The target is a tyrosine specific protein phosphatases domain-containing protein from Aureimonas.

Target sequence: MRLAMHLKRLAYAAPLLAGLGFLGVQQWTGNIHTVIEHRLYRSGTLGPTEFESLLQKEGIRTVINLRGPHVGTPWYDEERAVAERRGAHLVDLSWSAGRALNDDMVAAFYKAVENAEGPILIHCMSGSDRTGLAVALYMAKFAGAGELAAEEQLSIRYGHFAVPFLSRAYAMNETFERLEPSLGFYGS

Starting minibinder: MLKVLLKLILSALFGVLRMLYDYYDGYYDPGYQTEEEFDEFFEITKYVLFEILGLEFSDEEWEEIRELFREVVREYYRRRYGDSFYFRDN

Modelled complex:
């Protein structure tokens, strides 16, 4: 076994391993973040125990699921059951992290937020891309945030990589950019 | 020691791979992992360990790493769904 050589190579790669560690821990813990205290939370898909605990702890009344309904799968069936048990309203929207939203999809999201009983949890699979866009739009449209504060929700802090031509999840950034005039962001 | 370090690296890699495959329209992570999905993730994991990190292993060692990665995946789903949901992969 070439143990010393492998340990040397791992040490040389320490910055890469630290970055992987940060993102990995984020995904293992559900990528859960408070966006606005008592009002808005974001995450990836949580297991039923974690999900129920979050709903109960934060008093969440509305869950916006960006993966759409998936009846018959463990994640969706358990999420629906927990939401019903805790009296939270489950709103299912079918977004793709690899495709920009059209106007109908944006309008449906805005309507879901307008009709929501708060506090709100917004989630997708990883909590990084689709969730980042939804939270950015919420911040800009409903919370009075400036462009930079809203766009921070689409950042590597939450596991979102905004690299044009290399990341299909850049479609989320393209969607936000298209909507900037309607949000009042003309020259940042 | 190396096995512990590898398990930590494999755990982080699994989390990151899951995150990166988010935009494949929900093909992955219905609450379990199929053998096909596991094989795909492990091939990428081997690429990272060998080509990027420069770690060299025998065929027997690669089989041990494969089983360690499987343990990591099982633990991820056990943590999320408990033992009853993991049995659905069988």
């Amino acid at each position: 076994m070439r143990l010393a050589m492998h340990l040397k190579r791992l040490a040389y790669a320490a910055p890469l391993l630290a970055g992987l560690g940060f993102l990995g821990v984020q995904q293992w813990t559900g990528n859960i973040h408070t966006v606005i205290e008592h009002r808005l939370y974001r995450s990836g898909t949580l297991g039923p125990t974690e999900f129920e605990s979050l709903l109960q702890k934060e008093g969440i009344r509305t869950v916006i699921n960006l993966r759409g309904p998936h009846v018959g799968t463990p994640w969706y069936d358990e999420e629906r059951a927990v939401a019903e048990r805790r009296g939270a309203h489950l709103v299912d929207l079918s977004w793709s992290a690899g495709r920009a939203l059209n106007d109908d999809m944006v309008a449906a999201f805005y309507k879901a937020v307008e009709n929501a009983e708060g506090p709100i949890l917004i989630h997708c699979m990883s909590g990084s891309d689709r969730t980042g866009l939804a939270v950015a739009l919420y911040m800009a449209k409903f919370a009075g945030a400036g462009e930079l504060a809203a766009e921070e929700q689409l950042s590597i802090r939450y596991g979102h990589f905004a690299v044009p031509f290399l990341s299909r999840a850049y479609a989320m950034n393209e969607t936000f950019e298209r909507l900037e005039p309607s949000l009042g962001f003309y020259g940042s | 020691m190396l096995k512990v370090l590898l398990k930590l690296i494999l755990s982080a890699l699994f989390g990151v791979l899951r995150m990166l495959y988010d935009y494949y329209d929900g093909y992955y992570d219905p609450g379990y992992q199929t053998e096909e999905e596991f094989d795909e993730f492990f091939e990428i994991t081997k690429y990272v360990l060998f080509e990027i990190l420069g770690l060299e292993f025998s065929d027997e060692e690669w089989e041990e790493i494969r089983e360690l990665f499987r343990e990591v995946v099982r633990e991820y789903y056990r943590r999320r769904y408990g033992d009853s949901f993991y049995f659905r992969d069988n």

All structures here are computed, and each verdict on binding is predicted from the modelled interface rather than measured.

## Mutant 1

We begin by changing the binder's Asp22 to Gln, Tyr23 to Phe and Glu56 to Met. The predicted effect on binding is severely detrimental.

In the starting design, our incumbent, Asp22 and Glu56 form salt bridges with target Arg130 and Arg9 respectively, while Tyr23 rests against target Ala97 and Arg168. Removing both charges is a plausible cause, but the mutant cannot be placed reliably, so its contacts are unknown.

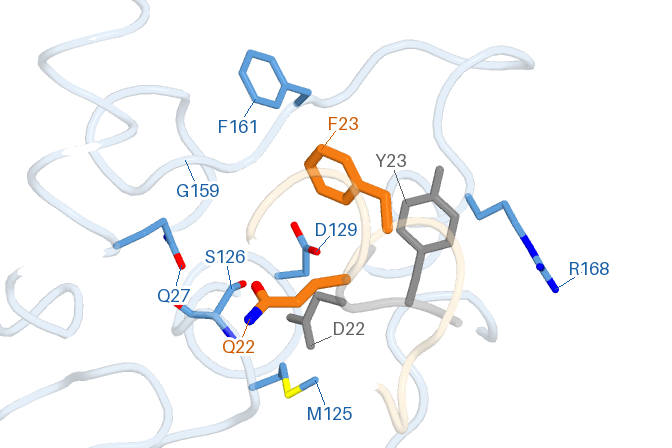
Asp22 to Gln and Tyr23 to Phe near target Met125, Ser126 and Arg168, with old side chains gray, new ones orange and target residues blue. Dashes in these pictures mark polar contacts in a single prediction; the description keeps to bonds found in a majority of the models.

## Mutant 2

In the model, changing Leu55 to Phe, Tyr76 to Glu and Phe85 to Ile appears to compromise binding badly.

The incumbent's Leu55 lies against target His6 and Leu10, its Tyr76 against target Trp28, and its Phe85 against target Pro74 and Glu78. No trustworthy complex emerges for the mutant, though we might suspect that a carboxylate is a poor substitute for a ring beside tryptophan.

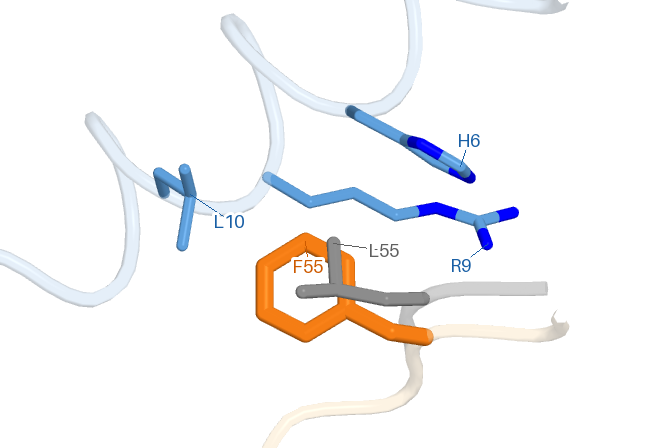
Leu55 to Phe, overlaid on the incumbent's pose, near target His6, Arg9 and Leu10.

## Mutant 3

Gly15 to Pro, Tyr23 to Glu and Asp29 to Ser are worth a look, because together they leave predicted binding about the same.

Binder Pro15 picks up packing against target Gln27, and Glu23 touches target Ala97 and Arg168 as tyrosine does. Ser29 gives up the aspartate's contacts with target Arg67 and Met125. Gains and losses may cancel, and the incumbent stays.

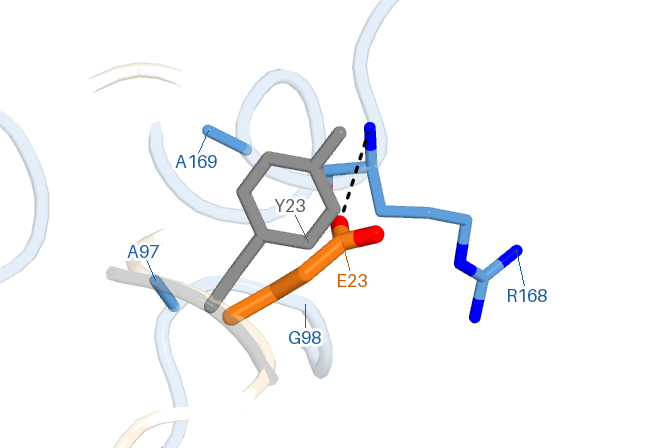
Tyr23 to Glu beside target Ala97 and Arg168.

## Mutant 4

Now Leu5 to Val, Val16 to Ile and Arg18 to Trp in the binder: this set sharply weakens predicted binding.

The first two replacements change little at the interface. Trp18 still leans on target Met125, but lacks arginine's hydrogen bonds to that residue's backbone and to target Gln27. This suggests that packing alone is not enough here.

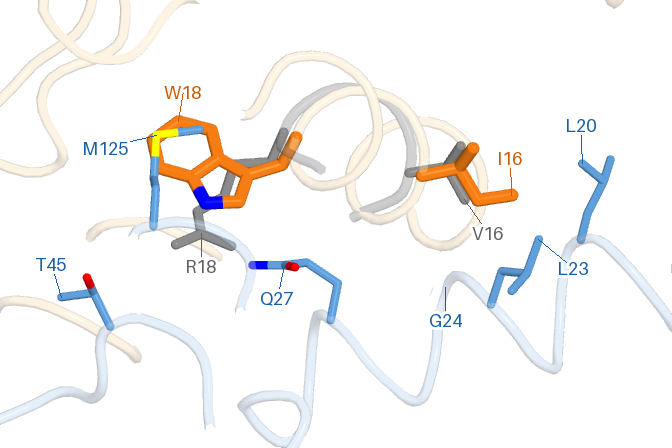
Val16 to Ile and Arg18 to Trp, with target Leu20, Leu23, Gln27 and Met125.

## Mutant 5

Were the binder to take on Met19 to Glu, Asp29 to Tyr and Arg80 to Ser, the expected result would be a large loss of binding.

The incumbent's Met19 nestles among target Gln27, Ser126, Gly159 and Phe161, where a charge may be costly. Its Arg80 pairs with target Glu50, a salt bridge serine cannot make. With no dependable placement for the mutant, both explanations remain guesses.

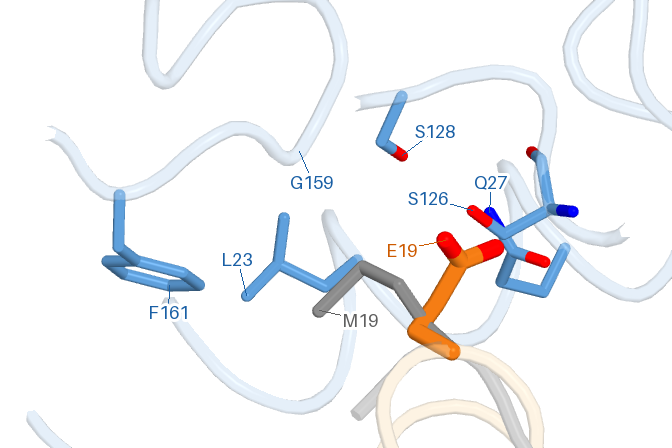
Met19 to Glu, superimposed on the incumbent's pose, among target Gln27, Ser126, Gly159 and Phe161.

## Mutant 6

The computed effect of Leu2 to Asn, Tyr23 to Leu and Glu75 to Gly on binding is strongly detrimental.

Binder Leu2 normally touches target Met1 and Leu3, and binder Glu75 lies against target Trp28. Asparagine offers less nonpolar surface, and glycine may loosen the third helix, but the new complex is too uncertain to check either idea.

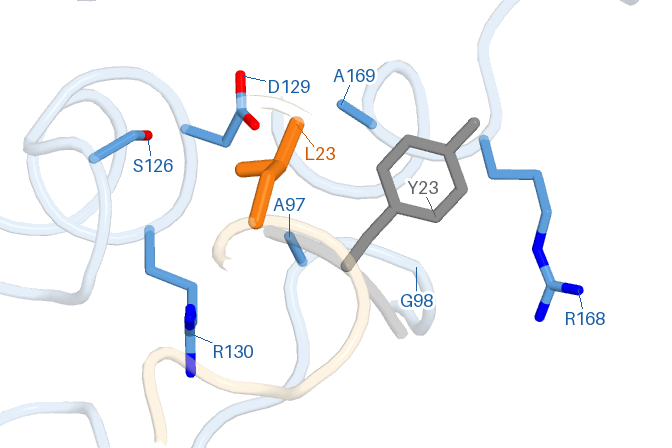
Tyr23 to Leu, laid over the incumbent's pose, near target Ala97 and Arg168.

## Mutant 7

By the calculation, changing Phe57 to Trp, Glu61 to Lys and Arg79 to Tyr appears to compromise binding severely.

Tyr79 preserves contact with target Trp28, but Trp57 loses the phenylalanine's hold on target His6. Binder Leu2 and Ile9 also come away from target Leu3 and Leu10, so the damage may lie along the target's N-terminal helix.

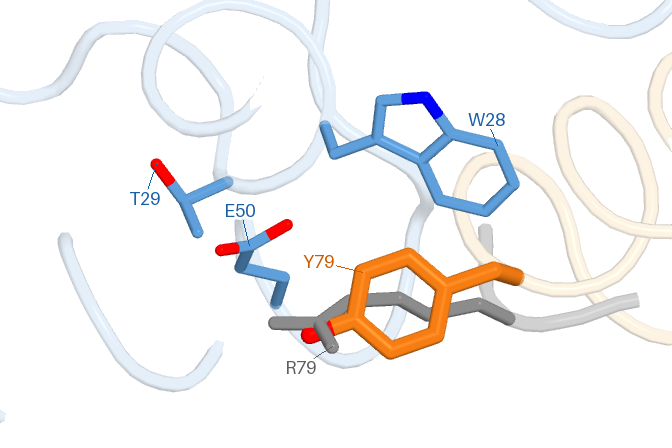
Arg79 to Tyr beside target Trp28, Thr29 and Glu50.

## Mutant 8

Arg18 to Ala, Asp29 to Tyr and Phe57 to Thr deserve a look, because together they impair modelled binding.

Tyr29 still touches target Met125, but neither Ala18 nor Thr57 keeps a stable contact. The binder shifts, and its Arg80 takes over the hydrogen bond to the target's Met125 backbone, perhaps softening the loss.

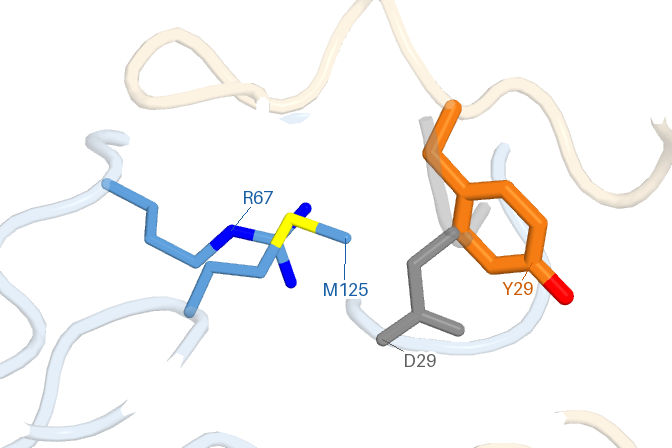
Asp29 to Tyr near target Arg67 and Met125.

## Mutant 9

Now Arg18 to Tyr, Tyr23 to Glu and Tyr76 to Phe in the binder: this set strengthens predicted binding.

Unlike tryptophan or alanine, Tyr18 retains the hydrogen bond to the target's Met125 backbone, and it also touches target Ser126. Glu23 adds a hydrogen bond to the backbone of target Arg168, while Phe76 covers target Gln27 as well as Trp28. We cannot credit any one replacement, and all three carry forward in the new incumbent.

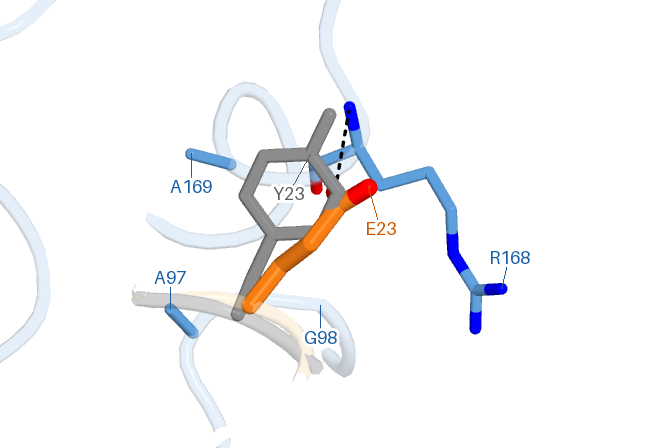
Tyr23 to Glu with target Ala97, Arg168 and Ala169.

## Mutant 10

Were this binder to take on Phe42 to Trp, Arg79 to Lys and Tyr81 to Asp, the predicted result would be improved binding.

On the third helix, Lys79 keeps the salt bridge to target Glu50 and trades packing against target Trp28 for a hydrogen bond to its backbone. Asp81 touches target Pro74, where tyrosine reaches Thr45, Arg67 and Trp75. Binder position 42 has no lasting target contact either way. The contacts don't single out a cause, and this mutant becomes the incumbent with all three replacements.

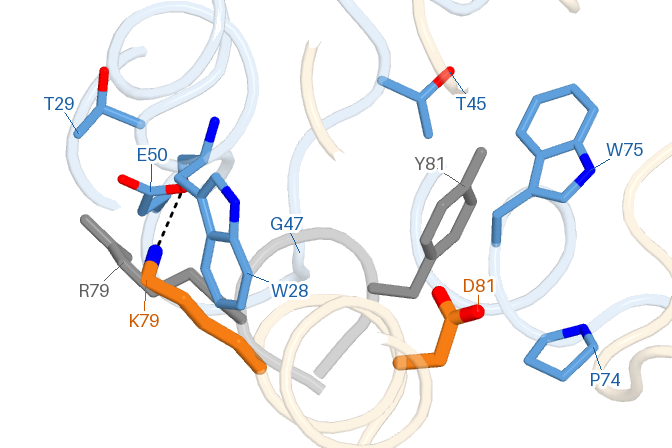
Tyr81 to Asp and Arg79 to Lys, with target Trp28, Glu50 and Pro74.

## Mutant 11

The modelled effect of Ala12 to Leu, Glu56 to Pro and Phe76 to Thr on binding is heavily detrimental.

Binder Ala12 sits against target Leu20, where extra bulk may be awkward. Proline cannot form the salt bridge to target Arg9, and threonine has no ring to lay against target Trp28. These are inferences from the incumbent, since the mutant finds no convincing bound position.

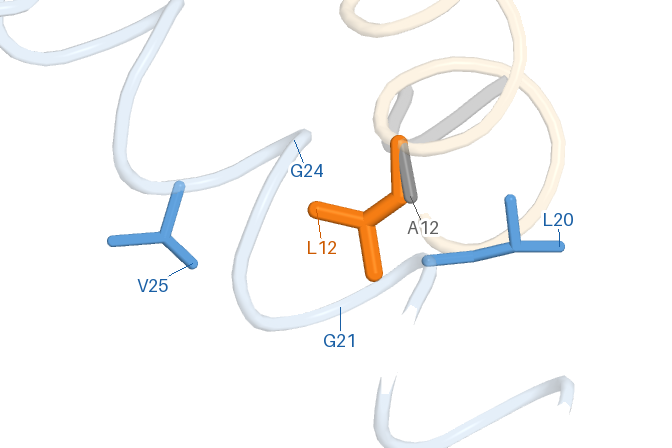
Ala12 to Leu near target Leu20, Gly21 and Gly24.

## Mutant 12

According to the prediction, changing Tyr18 to Lys, Phe76 to Leu and Ser84 to Asp appears to compromise binding greatly.

Lys18 touches target Met125 without the hydrogen bond, and Leu76 keeps target Trp28 but loses Gln27. Binder position 84 has little contact before or after, so the first two replacements seem the likelier causes.

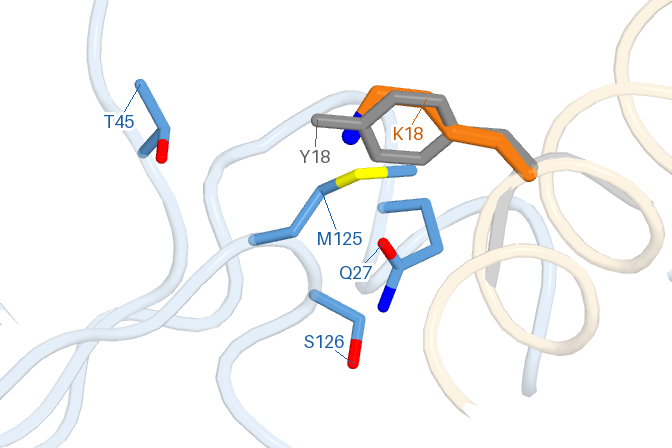
Tyr18 to Lys beside target Met125 and Ser126.

## Mutant 13

Tyr18 to Lys, Leu53 to Tyr and Glu56 to Leu merit a look, because together they drastically impair computed binding.

Tyr53 reaches target Leu16 in addition to Leu17. But Lys18 only grazes target Met125, and Leu56 loses the links to target His6 and Arg9. The added packing apparently cannot make up for those polar anchors.

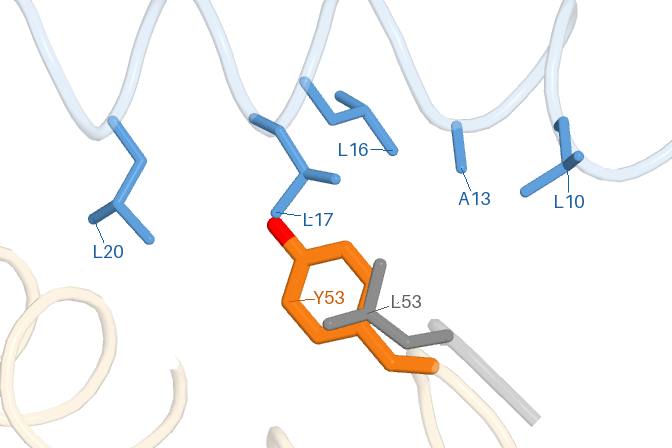
Leu53 to Tyr near target Leu16 and Leu17.

## Mutant 14

Now Val16 to Trp, Tyr28 to Leu and Leu55 to Trp in the binder: this set greatly weakens predicted binding.

Both tryptophans touch less than the smaller residues they replace, with Trp16 losing target Leu23 and Trp55 losing target Leu10, which suggests a poor fit. Leu28 largely gives up the tyrosine's contacts with target His70, Thr73 and Trp75.

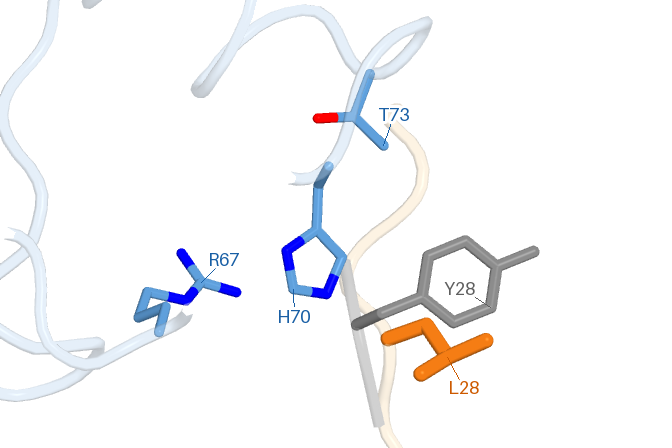
Tyr28 to Leu with target Arg67, His70 and Thr73.

## Mutant 15

Were the binder to take on Ser11 to Ala, Ala12 to Phe and Leu55 to Trp, we would expect a loss of binding.

Ala11 preserves the contacts with target Trp28, reasonably enough, since the hydrogen bond uses the binder's backbone. Phe12 adds target Gly21 and Val25. However, Trp55 only brushes target His6, and binder Ile9 loses target Leu10 and Leu17. The bulky rings may be holding the helices apart.

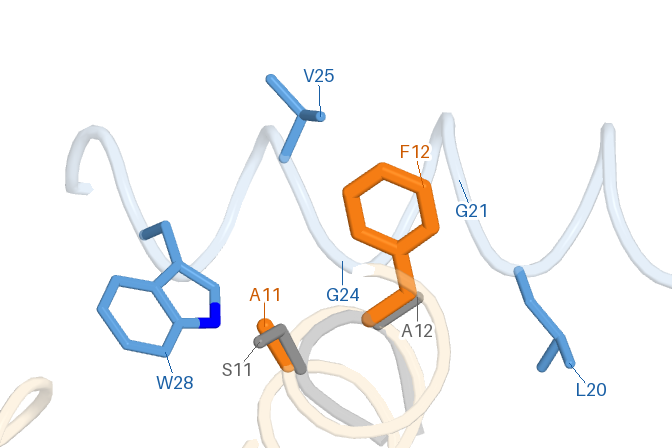
Ala12 to Phe and Ser11 to Ala, with target Leu20, Gly21, Val25 and Trp28.

## Mutant 16

The predicted effect of Glu23 to Tyr, Tyr28 to Phe and Asp29 to Ser on binding is detrimental.

Tyr23 stays against target Arg168, but Phe28 and Ser29 both disengage, and the aspartate's salt bridge to target Arg67 disappears. Ser29 is tolerated in mutant 3, whose parent lacks that bridge, so the value of this loop may depend on the surrounding design.

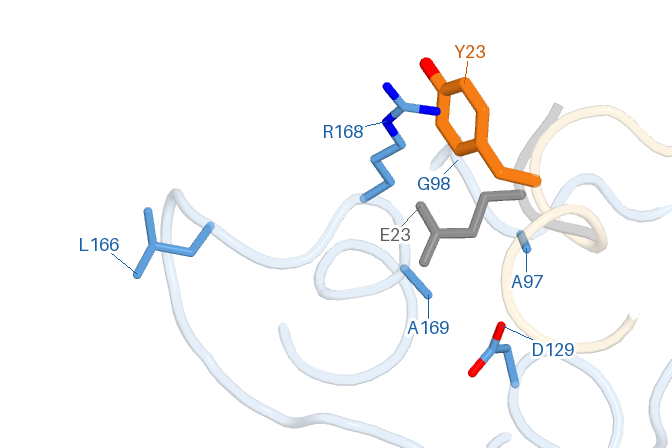
Glu23 to Tyr near target Gly98, Arg168 and Ala169.

## What the target wants

The best design overall is mutant 10, carrying Arg18 to Tyr, Tyr23 to Glu, Phe42 to Trp, Tyr76 to Phe, Arg79 to Lys and Tyr81 to Asp. Its interface is confidently modelled, and it is predicted to bind better than the start.

Final sequence: MLKVLLKLILSALFGVLYMLYDEYDGYYDPGYQTEEEFDEFWEITKYVLFEILGLEFSDEEWEEIRELFREVVREFYRKRDGDSFYFRDN

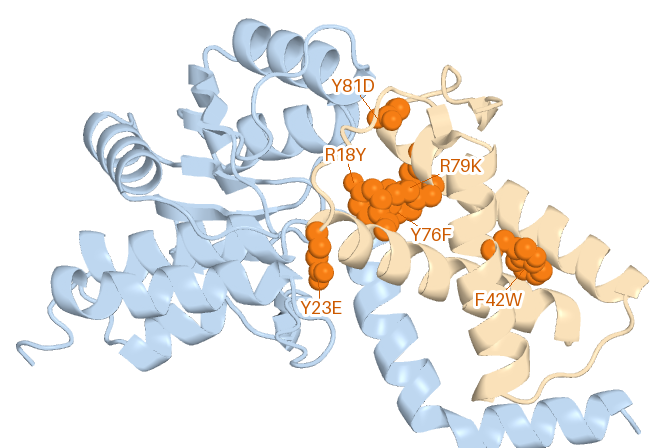
The final complex, with the target pale blue, the binder pale orange and side chains that differ from the start as orange spheres.

Because replacements always come in threes, each lesson about a single position is an inference. Along the target's N-terminal helical stretch, the predictions favor modest nonpolar side chains: binder Ile9, Ala12, Val16 and Leu55. Against target Trp28, they favor an aromatic ring at binder position 76.

Around target Met125, they favor a residue at binder position 18 that both packs and hydrogen bonds to the backbone, as tyrosine does, with nonpolar Met19 next door. They also favor matched charges, with binder Asp22, Asp29 and Glu56 facing target Arg130, Arg67 and Arg9, and binder Lys79 facing target Glu50. Binder Glu23, Tyr28 and Asp81 belong to the favored combination too.

What the predictions discourage in the binder is tryptophan at 16, 55 or 57, extra bulk at 12, and giving up the hydrogen bond at 18, the ring at 76 or the acids at 22 and 56.